The starting design was an antibody Fv directed against a peptidase M48 domain-containing protein from the Terrabacteria group.

Target sequence: MKNFLYLIVQCTWGILQSLLGLINFLLHIRDRHYFYHGAVITEWNDKSSVSLGMFVFVTKEPYFYDKLKVEYTKDELLKRLLVHEYGHTLQSLILGPLYLIVIGIPSTLWGFLPNLHKKRKDEQISYFSFFTEGWANRLGEKVTGEKSMGNLVID

Starting design: VH: QVQLVQSGAEVKKPGASVKVSCKASGYTFTKHTINWVRQAPRQGLEWMGMISVRDEKTRYAQKFKDRVTMTRDTSTSTVYMELSSLRSEDTAVYYCARQDFKGSLSLGFVYWGQGTLVTVSS VL: DIVMTQTPLSLSVTPGQPASISCRSSESLLDSNGNNNLYWYLHKPGQPPQLLIYLASNRASGVPDRFSGSGSGTDFTLKISRVEAEDVGVYYCMQLGTVIQTFGGGTKVEIK

Predicted complex (target, then binder):
Amino acid sequence: MKNFLYLIVQCTWGILQSLLGLINFLLHIRDRHYFYHGAVITEWNDKSSVSLGMFVFVTKEPYFYDKLKVEYTKDELLKRLLVHEYGHTLQSLILGPLYLIVIGIPSTLWGFLPNLHKKRKDEQISYFSFFTEGWANRLGEKVTGEKSMGNLVID
Amino acid sequence: QVQLVQSGAEVKKPGASVKVSCKASGYTFTKHTINWVRQAPRQGLEWMGMISVRDEKTRYAQKFKDRVTMTRDTSTSTVYMELSSLRSEDTAVYYCARQDFKGSLSLGFVYWGQGTLVTVSS
Amino acid sequence: DIVMTQTPLSLSVTPGQPASISCRSSESLLDSNGNNNLYWYLHKPGQPPQLLIYLASNRASGVPDRFSGSGSGTDFTLKISRVEAEDVGVYYCMQLGTVIQTFGGGTKVEIK
């Protein structure tokens, strides 16, 4: 019911990013897949994670685990990361075609620009303090009732 | 300069509780985990637990899990360790220690408080 | 919990002679980045513990170069090339490989 509406909106309003997600899902068809609150989750071999429409691609081995392993088990971090990535699917539902421009581009620049990465590392700034990432956390927590990545420092 | 200053020595009777404070200064309090370690007379060091000051996530050693509570007060930059149902074998010096990092590498417990002697006697 | 076993329980050392302390963990402390999550501390009477070695082999800031750590996986060694009077105390290994930290039983080092 709610998952059916999620599917319809993702396949219409969110079609651009959901189509990209479908393509990547098919490229990883042999990996493990399951459903999570209407989204299709793929556990892929990359150490990073990404969301594209209704499709979420989560790591089994987060690149930041060794920084946080004193405080969190791997399973706890993977659950938190899933909630965060699910939040990005909700941004896709809200923004539709604008998702790639409003979230995708700014989030990519925030994550990959070397001067911003160095700043986060040197000042111990949370990756999730940026509006695209913080909003994903809040949406994911609100809908799932589970803890997200919050303001964890991963760099 | 990083400092951890603990509350003073305490004398308690069996069955009571003790709350030891650890006031942090010289750094951004919410960016580090505080650990508690004790040493009973003629015994080794024993890890009791930790608190992540950022989100109050706690972990306790199995031995203390039912009796220890760790909290923090960000307005005073202070961490507390409370141990209940005290026994004579809980007589020990209690230390707070800060978990340090160099980038993503854990440096272990670099900065320690001065220690707080808790004596449990009838 | 990971059990940390130290040997010997005590050492009496003539000043200037070497000392060696062994620490064994019940599980591998090697992480996915190739780091061994093993730490050495010195606890002198009347002082809080002092970090000597981090990640099995790296000296902490201000620690003399006569201290060295080695080993990997489950077997680790702290060596003191020339024991001095100021090195007296109890040495502990500690693991940070999980969310529950554990110390070894300690090795008391004394001067003969």

All complexes were modelled, and the binding outcomes are predictions drawn from them, not measurements. Numbering is sequential along each chain; binder residues carry VH or VL, and unprefixed residues belong to the target.

The Fv sat mainly on the largely helical stretch from Asp66 to Arg80. VH Thr33 and VH Ser52 hydrogen-bonded to Glu71, and VH Met50 packed against it. Nearby, VH Asp55 formed a salt bridge with Arg80, while VH Lys57 and VH Arg59 paired with Glu76. VL Val99 rested on Val70, Tyr72 and Thr73, and CDR-L1 met Asp66 and Lys69.

## Trial 1: VL position 99

VL p.Val99Pro, in CDR-L3, weakened the modelled interaction. Valine had covered Val70, Tyr72 and Thr73, and proline's constrained backbone may have disturbed that fit. The variant could not be placed reliably, so its contacts were unknown.

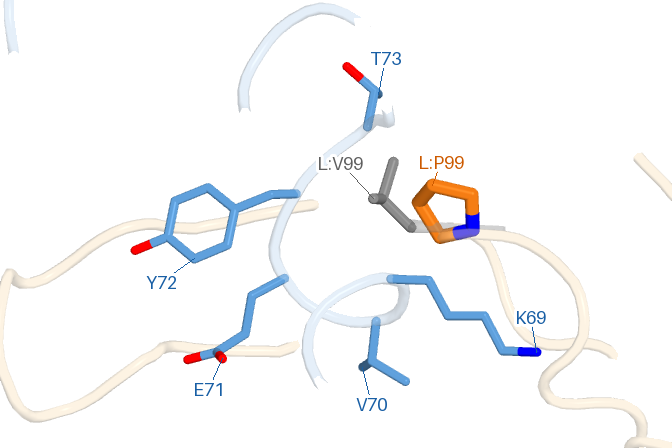
VL p.Val99Pro beside target residues Lys69 to Thr73, with the old side chain in gray, the new in orange and the target residues in blue. Each close-up shows one of several predicted models, with close polar atoms joined by dashes; a bond that most other predictions lack is treated as absent in the text.

## Trial 2: VH position 101

Predicted affinity was lower with VH p.Phe101Glu in CDR-H3. The phenylalanine had only grazed Lys67. Glutamate could in principle pair with that lysine, but no dependable pose emerged, and the ring may instead have been supporting the loop's shape.

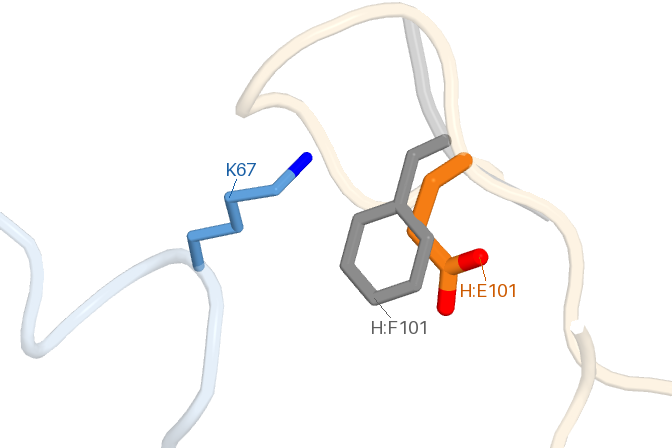
VH p.Phe101Glu near target Lys67.

## Trial 3: VH position 104

The modelled interface deteriorated with VH p.Ser104Trp, also in CDR-H3. Serine had lain at the fringe of Asp66 and Lys67. The much larger indole may have lacked room there, although the variant's placement was too uncertain to show this.

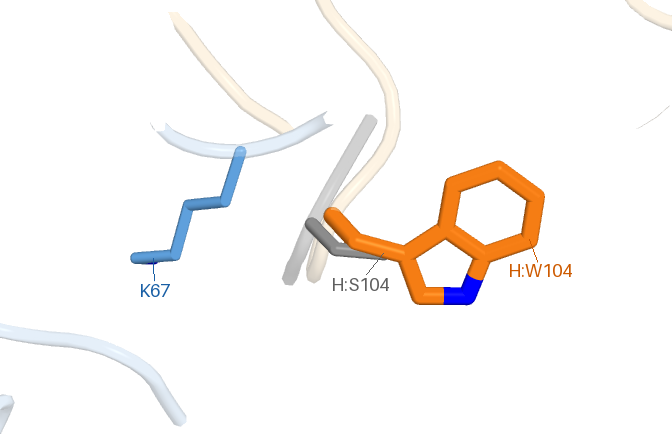
VH p.Ser104Trp near target Lys67.

## Trial 4: CDR-H2 and CDR-L3

The combination VH p.Asp55Phe/VH p.Arg59Lys/VL p.Val99Lys lowered predicted affinity. It removed the carboxylate that engaged Tyr72 and Arg80, altered a salt-bridge partner of Glu76, and put a charge where valine had packed against Val70 and Tyr72. No reliable pose was obtained, and the loss could not be assigned to any one substitution.

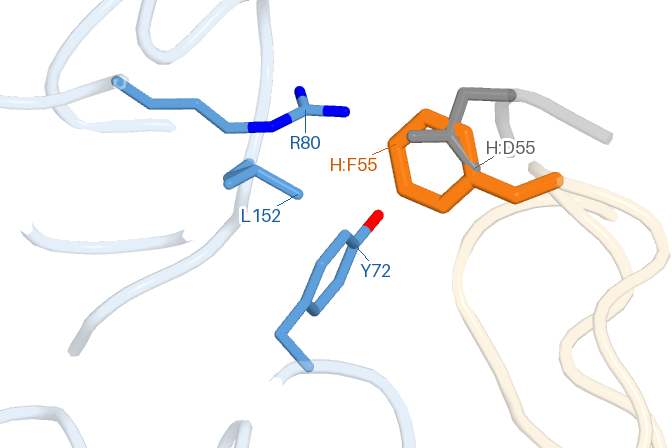
VH p.Asp55Phe with target Tyr72, Arg80 and Leu152.

## Trial 5: VH position 99

VH p.Gln99Met, in CDR-H3, left predicted affinity about the same and was not kept. Methionine lay against Val70 as glutamine had. Elsewhere, VH Ser104 gained packing against Lys67 while VH Thr33 lost its hydrogen bond to Glu71, changes that may have offset each other.

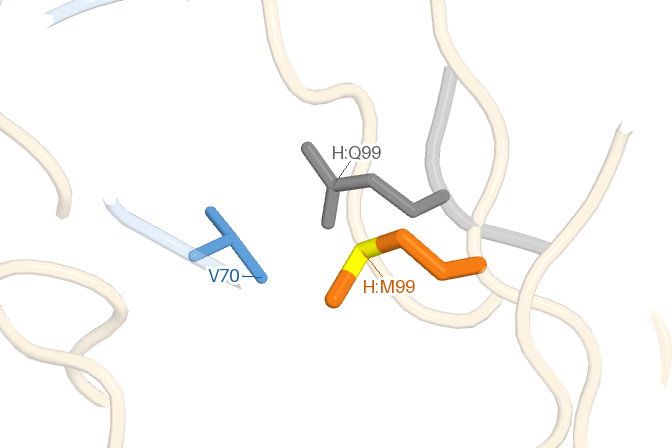
VH p.Gln99Met beside target Val70.

## Trial 6: VL position 98

With VL p.Thr98Val in CDR-L3, the modelled interaction became weaker. Threonine had made only marginal contact with Lys69 and Val70, and the variant had no trustworthy pose, so the contacts did not explain the cost of exchanging a hydroxyl for a methyl group.

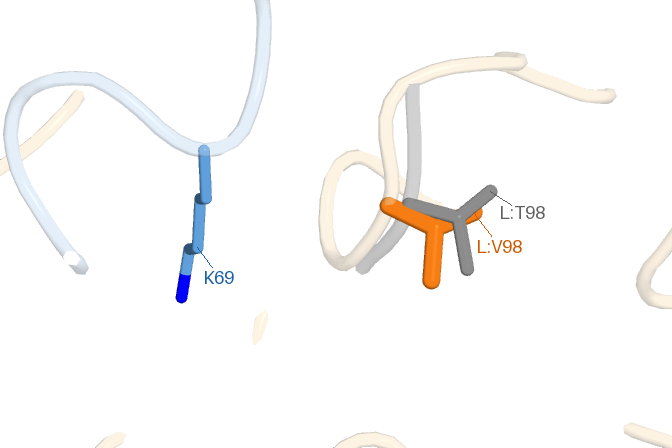
VL p.Thr98Val near target Lys69.

## Trial 7: CDR-H3, CDR-L1 and CDR-L3

VH p.Phe101Glu/VL p.Asp31His/VL p.Val99Lys gave a lower predicted affinity. The set removed the acid that paired with Lys69, the valine that covered Val70 and Tyr72, and the ring near Lys67. The new contacts were unresolved. The VH substitution had already been unfavorable alone, but its share here was unknown.

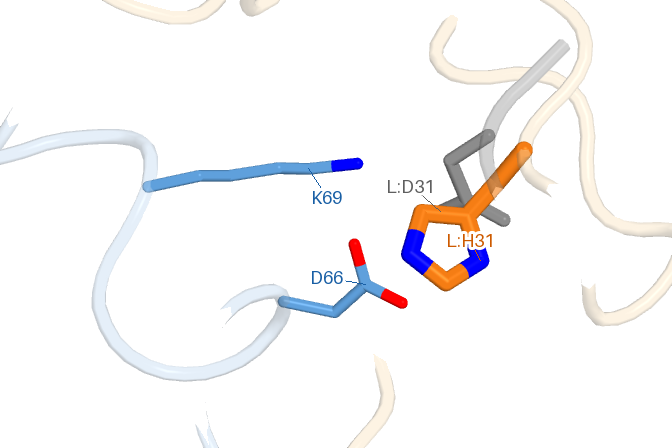
VL p.Asp31His with target Asp66 and Lys69, the variant laid onto the earlier design's pose.

## Trial 8: VH position 52

VH p.Ser52Ile, in CDR-H2, made the modelled interaction far stronger, and this variant replaced the start as the working design. Serine's hydrogen bond to Glu71 gave way to isoleucine packing against both Glu71 and Tyr72. Covering the glutamate's aliphatic stem and the neighbouring ring was probably worth more than a polar contact for which water competes. Elsewhere, VH Ser104 gained packing against Lys67, and VH Lys31 lost its hydrogen bond to the Glu123 backbone.

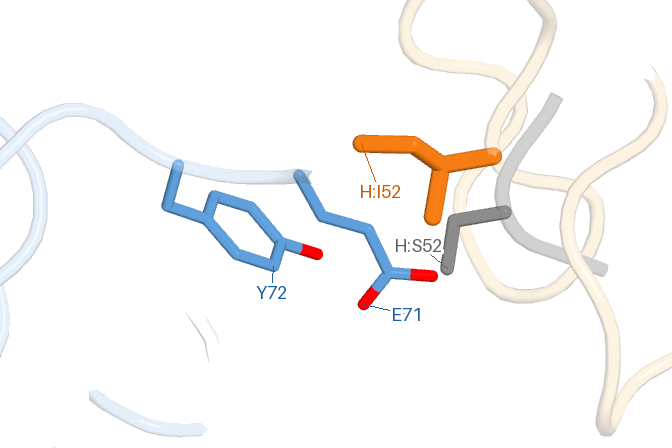
VH p.Ser52Ile beside target Glu71 and Tyr72.

## Trial 9: VH position 55

Predicted affinity was higher with VH p.Asp55Glu in CDR-H2, and the substitution was carried forward. Glutamate kept both the hydrogen bond to Tyr72 and the salt bridge with Arg80. Since the partners were unchanged, the extra methylene may have let the carboxylate reach them with better geometry.

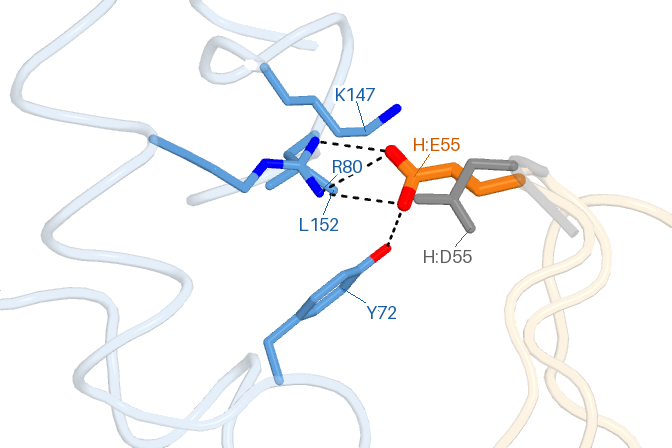
VH p.Asp55Glu with target Tyr72, Arg80, Lys147 and Leu152.

## Trial 10: VL position 99

VL p.Val99Ile made no appreciable difference to the modelled interaction, so the working design retained valine. Both side chains packed along Val70, Glu71, Tyr72 and Thr73, suggesting that the site accepted either branched aliphatic residue. The salt bridge between VH Lys57 and Glu76 disappeared without an evident net cost.

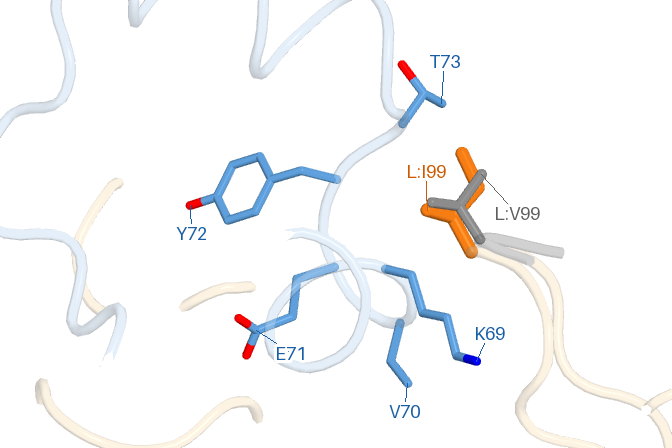
VL p.Val99Ile beside target residues Lys69 to Thr73.

## Trial 11: CDR-H2, CDR-H3 and CDR-L3

With VH p.Lys57Ile/VH p.Gln99Glu/VL p.Gly97Leu, the modelled interface deteriorated sharply. The set removed a lysine that paired with Glu76, introduced an acid close to the nonpolar Val70, and added bulk where glycine had skimmed Lys69. Lost charge pairing or a buried carboxylate could each be costly, but the variant had no credible pose and this trial did not separate the effects.

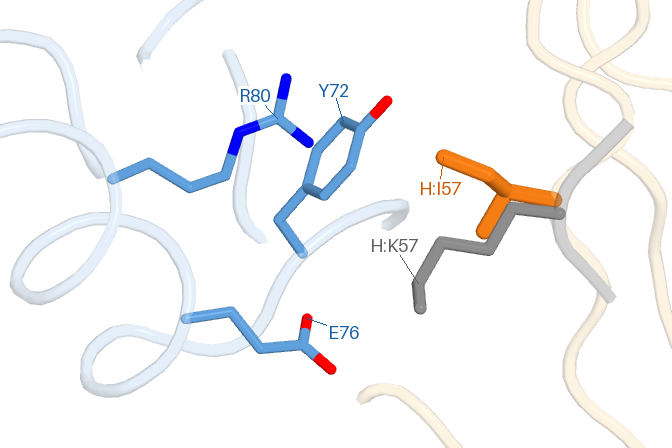
VH p.Lys57Ile with target Tyr72, Glu76 and Arg80, the variant laid onto the earlier design's pose.

## Trial 12: VL position 31

The CDR-L1 charge reversal VL p.Asp31Lys left predicted affinity essentially unchanged and was not adopted. Aspartate had formed a salt bridge with Lys69 while pressing against the like-charged Asp66; lysine only brushed Lys69. Relief of the repulsion may have balanced the lost attraction.

Other contacts shifted in both directions. VH Lys31 regained its bond to the Glu123 backbone, and VH Lys57 exchanged its Glu76 salt bridge for packing against Tyr72. VL Ser32 lost a hydrogen bond to Asp66, and VL Val99 no longer packed against Val70.

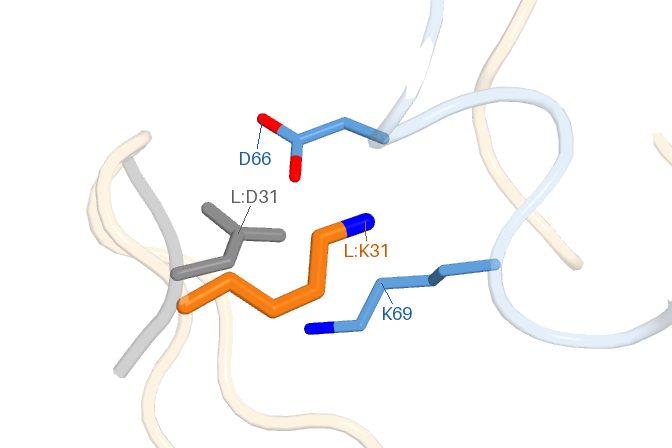
VL p.Asp31Lys near target Asp66 and Lys69.

## Trial 13: CDR-H3 and CDR-L3

The modelled interface improved with VH p.Ser106Asn/VL p.Gly97Leu/VL p.Val99Ile, and all three substitutions entered the working design. VH Asn106 just reached Val70, where serine had made no steady target contact. VL Leu97 packed against Lys69, which glycine had scarcely met, and VL Ile99 kept valine's partners. VH Phe101 settled against Lys67, VH Lys57 against Tyr72, and VH Lys31 bonded to the Glu123 backbone, while VL Leu96 lost its packing against Val70.

Because the isoleucine had been neutral alone, the gain probably required one or both of the other substitutions. Leucine's acceptance here also suggested that it was not the sole cause of the loss in trial 11.

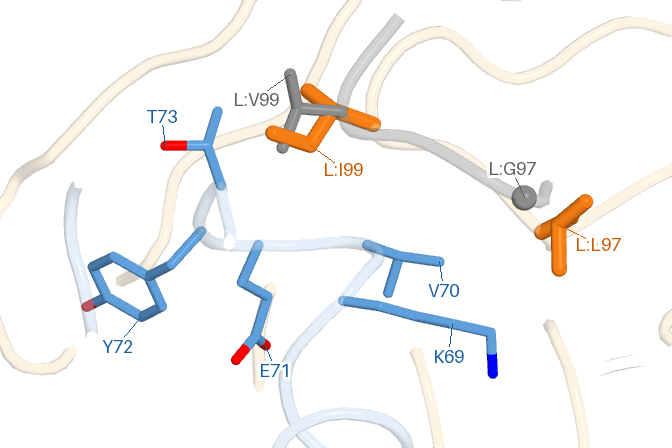
VL p.Gly97Leu/VL p.Val99Ile beside target residues Lys69 to Thr73.

## Trial 14: VH position 103

Predicted affinity held level with VH p.Gly103Asn in CDR-H3, and glycine was retained. Its backbone had hydrogen-bonded to Lys67, whereas asparagine made only glancing contact with Lys121. That bond therefore appeared to contribute little on balance.

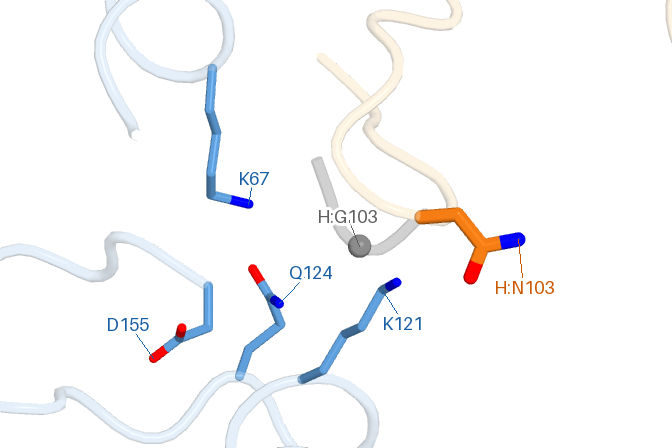
VH p.Gly103Asn with target Lys67, Lys121, Gln124 and Asp155.

## Trial 15: VH position 59

VH p.Arg59Tyr, in CDR-H2, made the modelled interaction far weaker. Tyrosine preserved the hydrogen bond to the Glu71 backbone and added packing against that residue, but replaced the Glu76 salt bridge with a hydrogen bond. The lost positive charge probably mattered, especially as VH Lys57 no longer paired with Glu76. Although VH Glu55 gained packing against Tyr72, the contacts of VH Met50 with Glu71, VH Lys57 with Tyr72 and VH Lys31 with Glu123 were also lost.

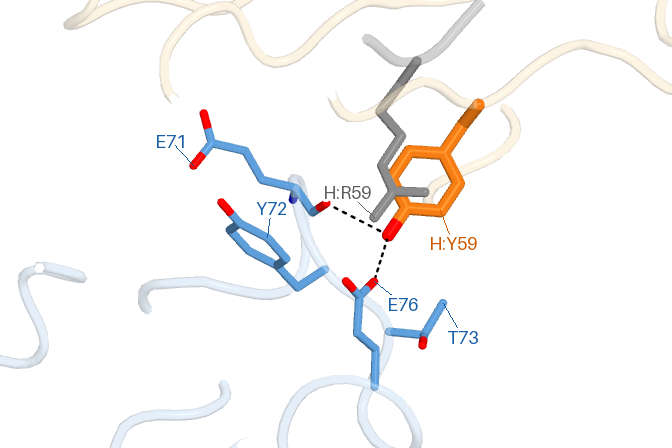
VH p.Arg59Tyr with target Glu71, Tyr72, Thr73 and Glu76.

## Final design and target preferences

The best design overall came from trial 13 and carried VH p.Ser52Ile/VH p.Asp55Glu/VH p.Ser106Asn/VL p.Gly97Leu/VL p.Val99Ile. Its interface was modelled with confidence, and its predicted affinity was far higher than that of the start.

Final design: VH: QVQLVQSGAEVKKPGASVKVSCKASGYTFTKHTINWVRQAPRQGLEWMGMIIVREEKTRYAQKFKDRVTMTRDTSTSTVYMELSSLRSEDTAVYYCARQDFKGSLNLGFVYWGQGTLVTVSS VL: DIVMTQTPLSLSVTPGQPASISCRSSESLLDSNGNNNLYWYLHKPGQPPQLLIYLASNRASGVPDRFSGSGSGTDFTLKISRVEAEDVGVYYCMQLLTIIQTFGGGTKVEIK

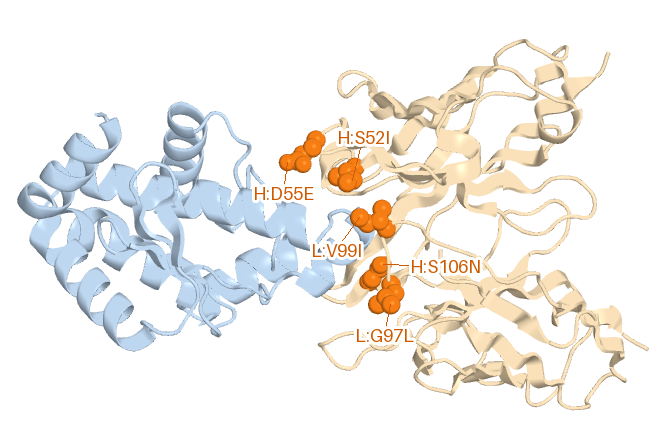
The whole final complex, with the target in pale blue, the binder in pale orange and side chains that differ from the start as orange spheres.

The predictions favored nonpolar packing along target Lys69 to Thr73, flanked by matched charges. The clearest preference was for isoleucine over serine at VH 52, against Glu71 and Tyr72. Beside it, they favored an acid at VH 55, preferably glutamate, for Tyr72 and Arg80, and arginine at VH 59 for Glu76. Valine or isoleucine suited VL 99, while leucine at VL 97 and asparagine at VH 106 were supported only in combination. Methionine at VH 99, asparagine at VH 103 and lysine at VL 31 were tolerated without benefit.

The predictions disfavored tyrosine at VH 59, proline at VL 99, and the combinations that placed a new charge near Val70. Light contact did not make a position safe to change: glutamate at VH 101, tryptophan at VH 104 and valine at VL 98 each lowered predicted affinity.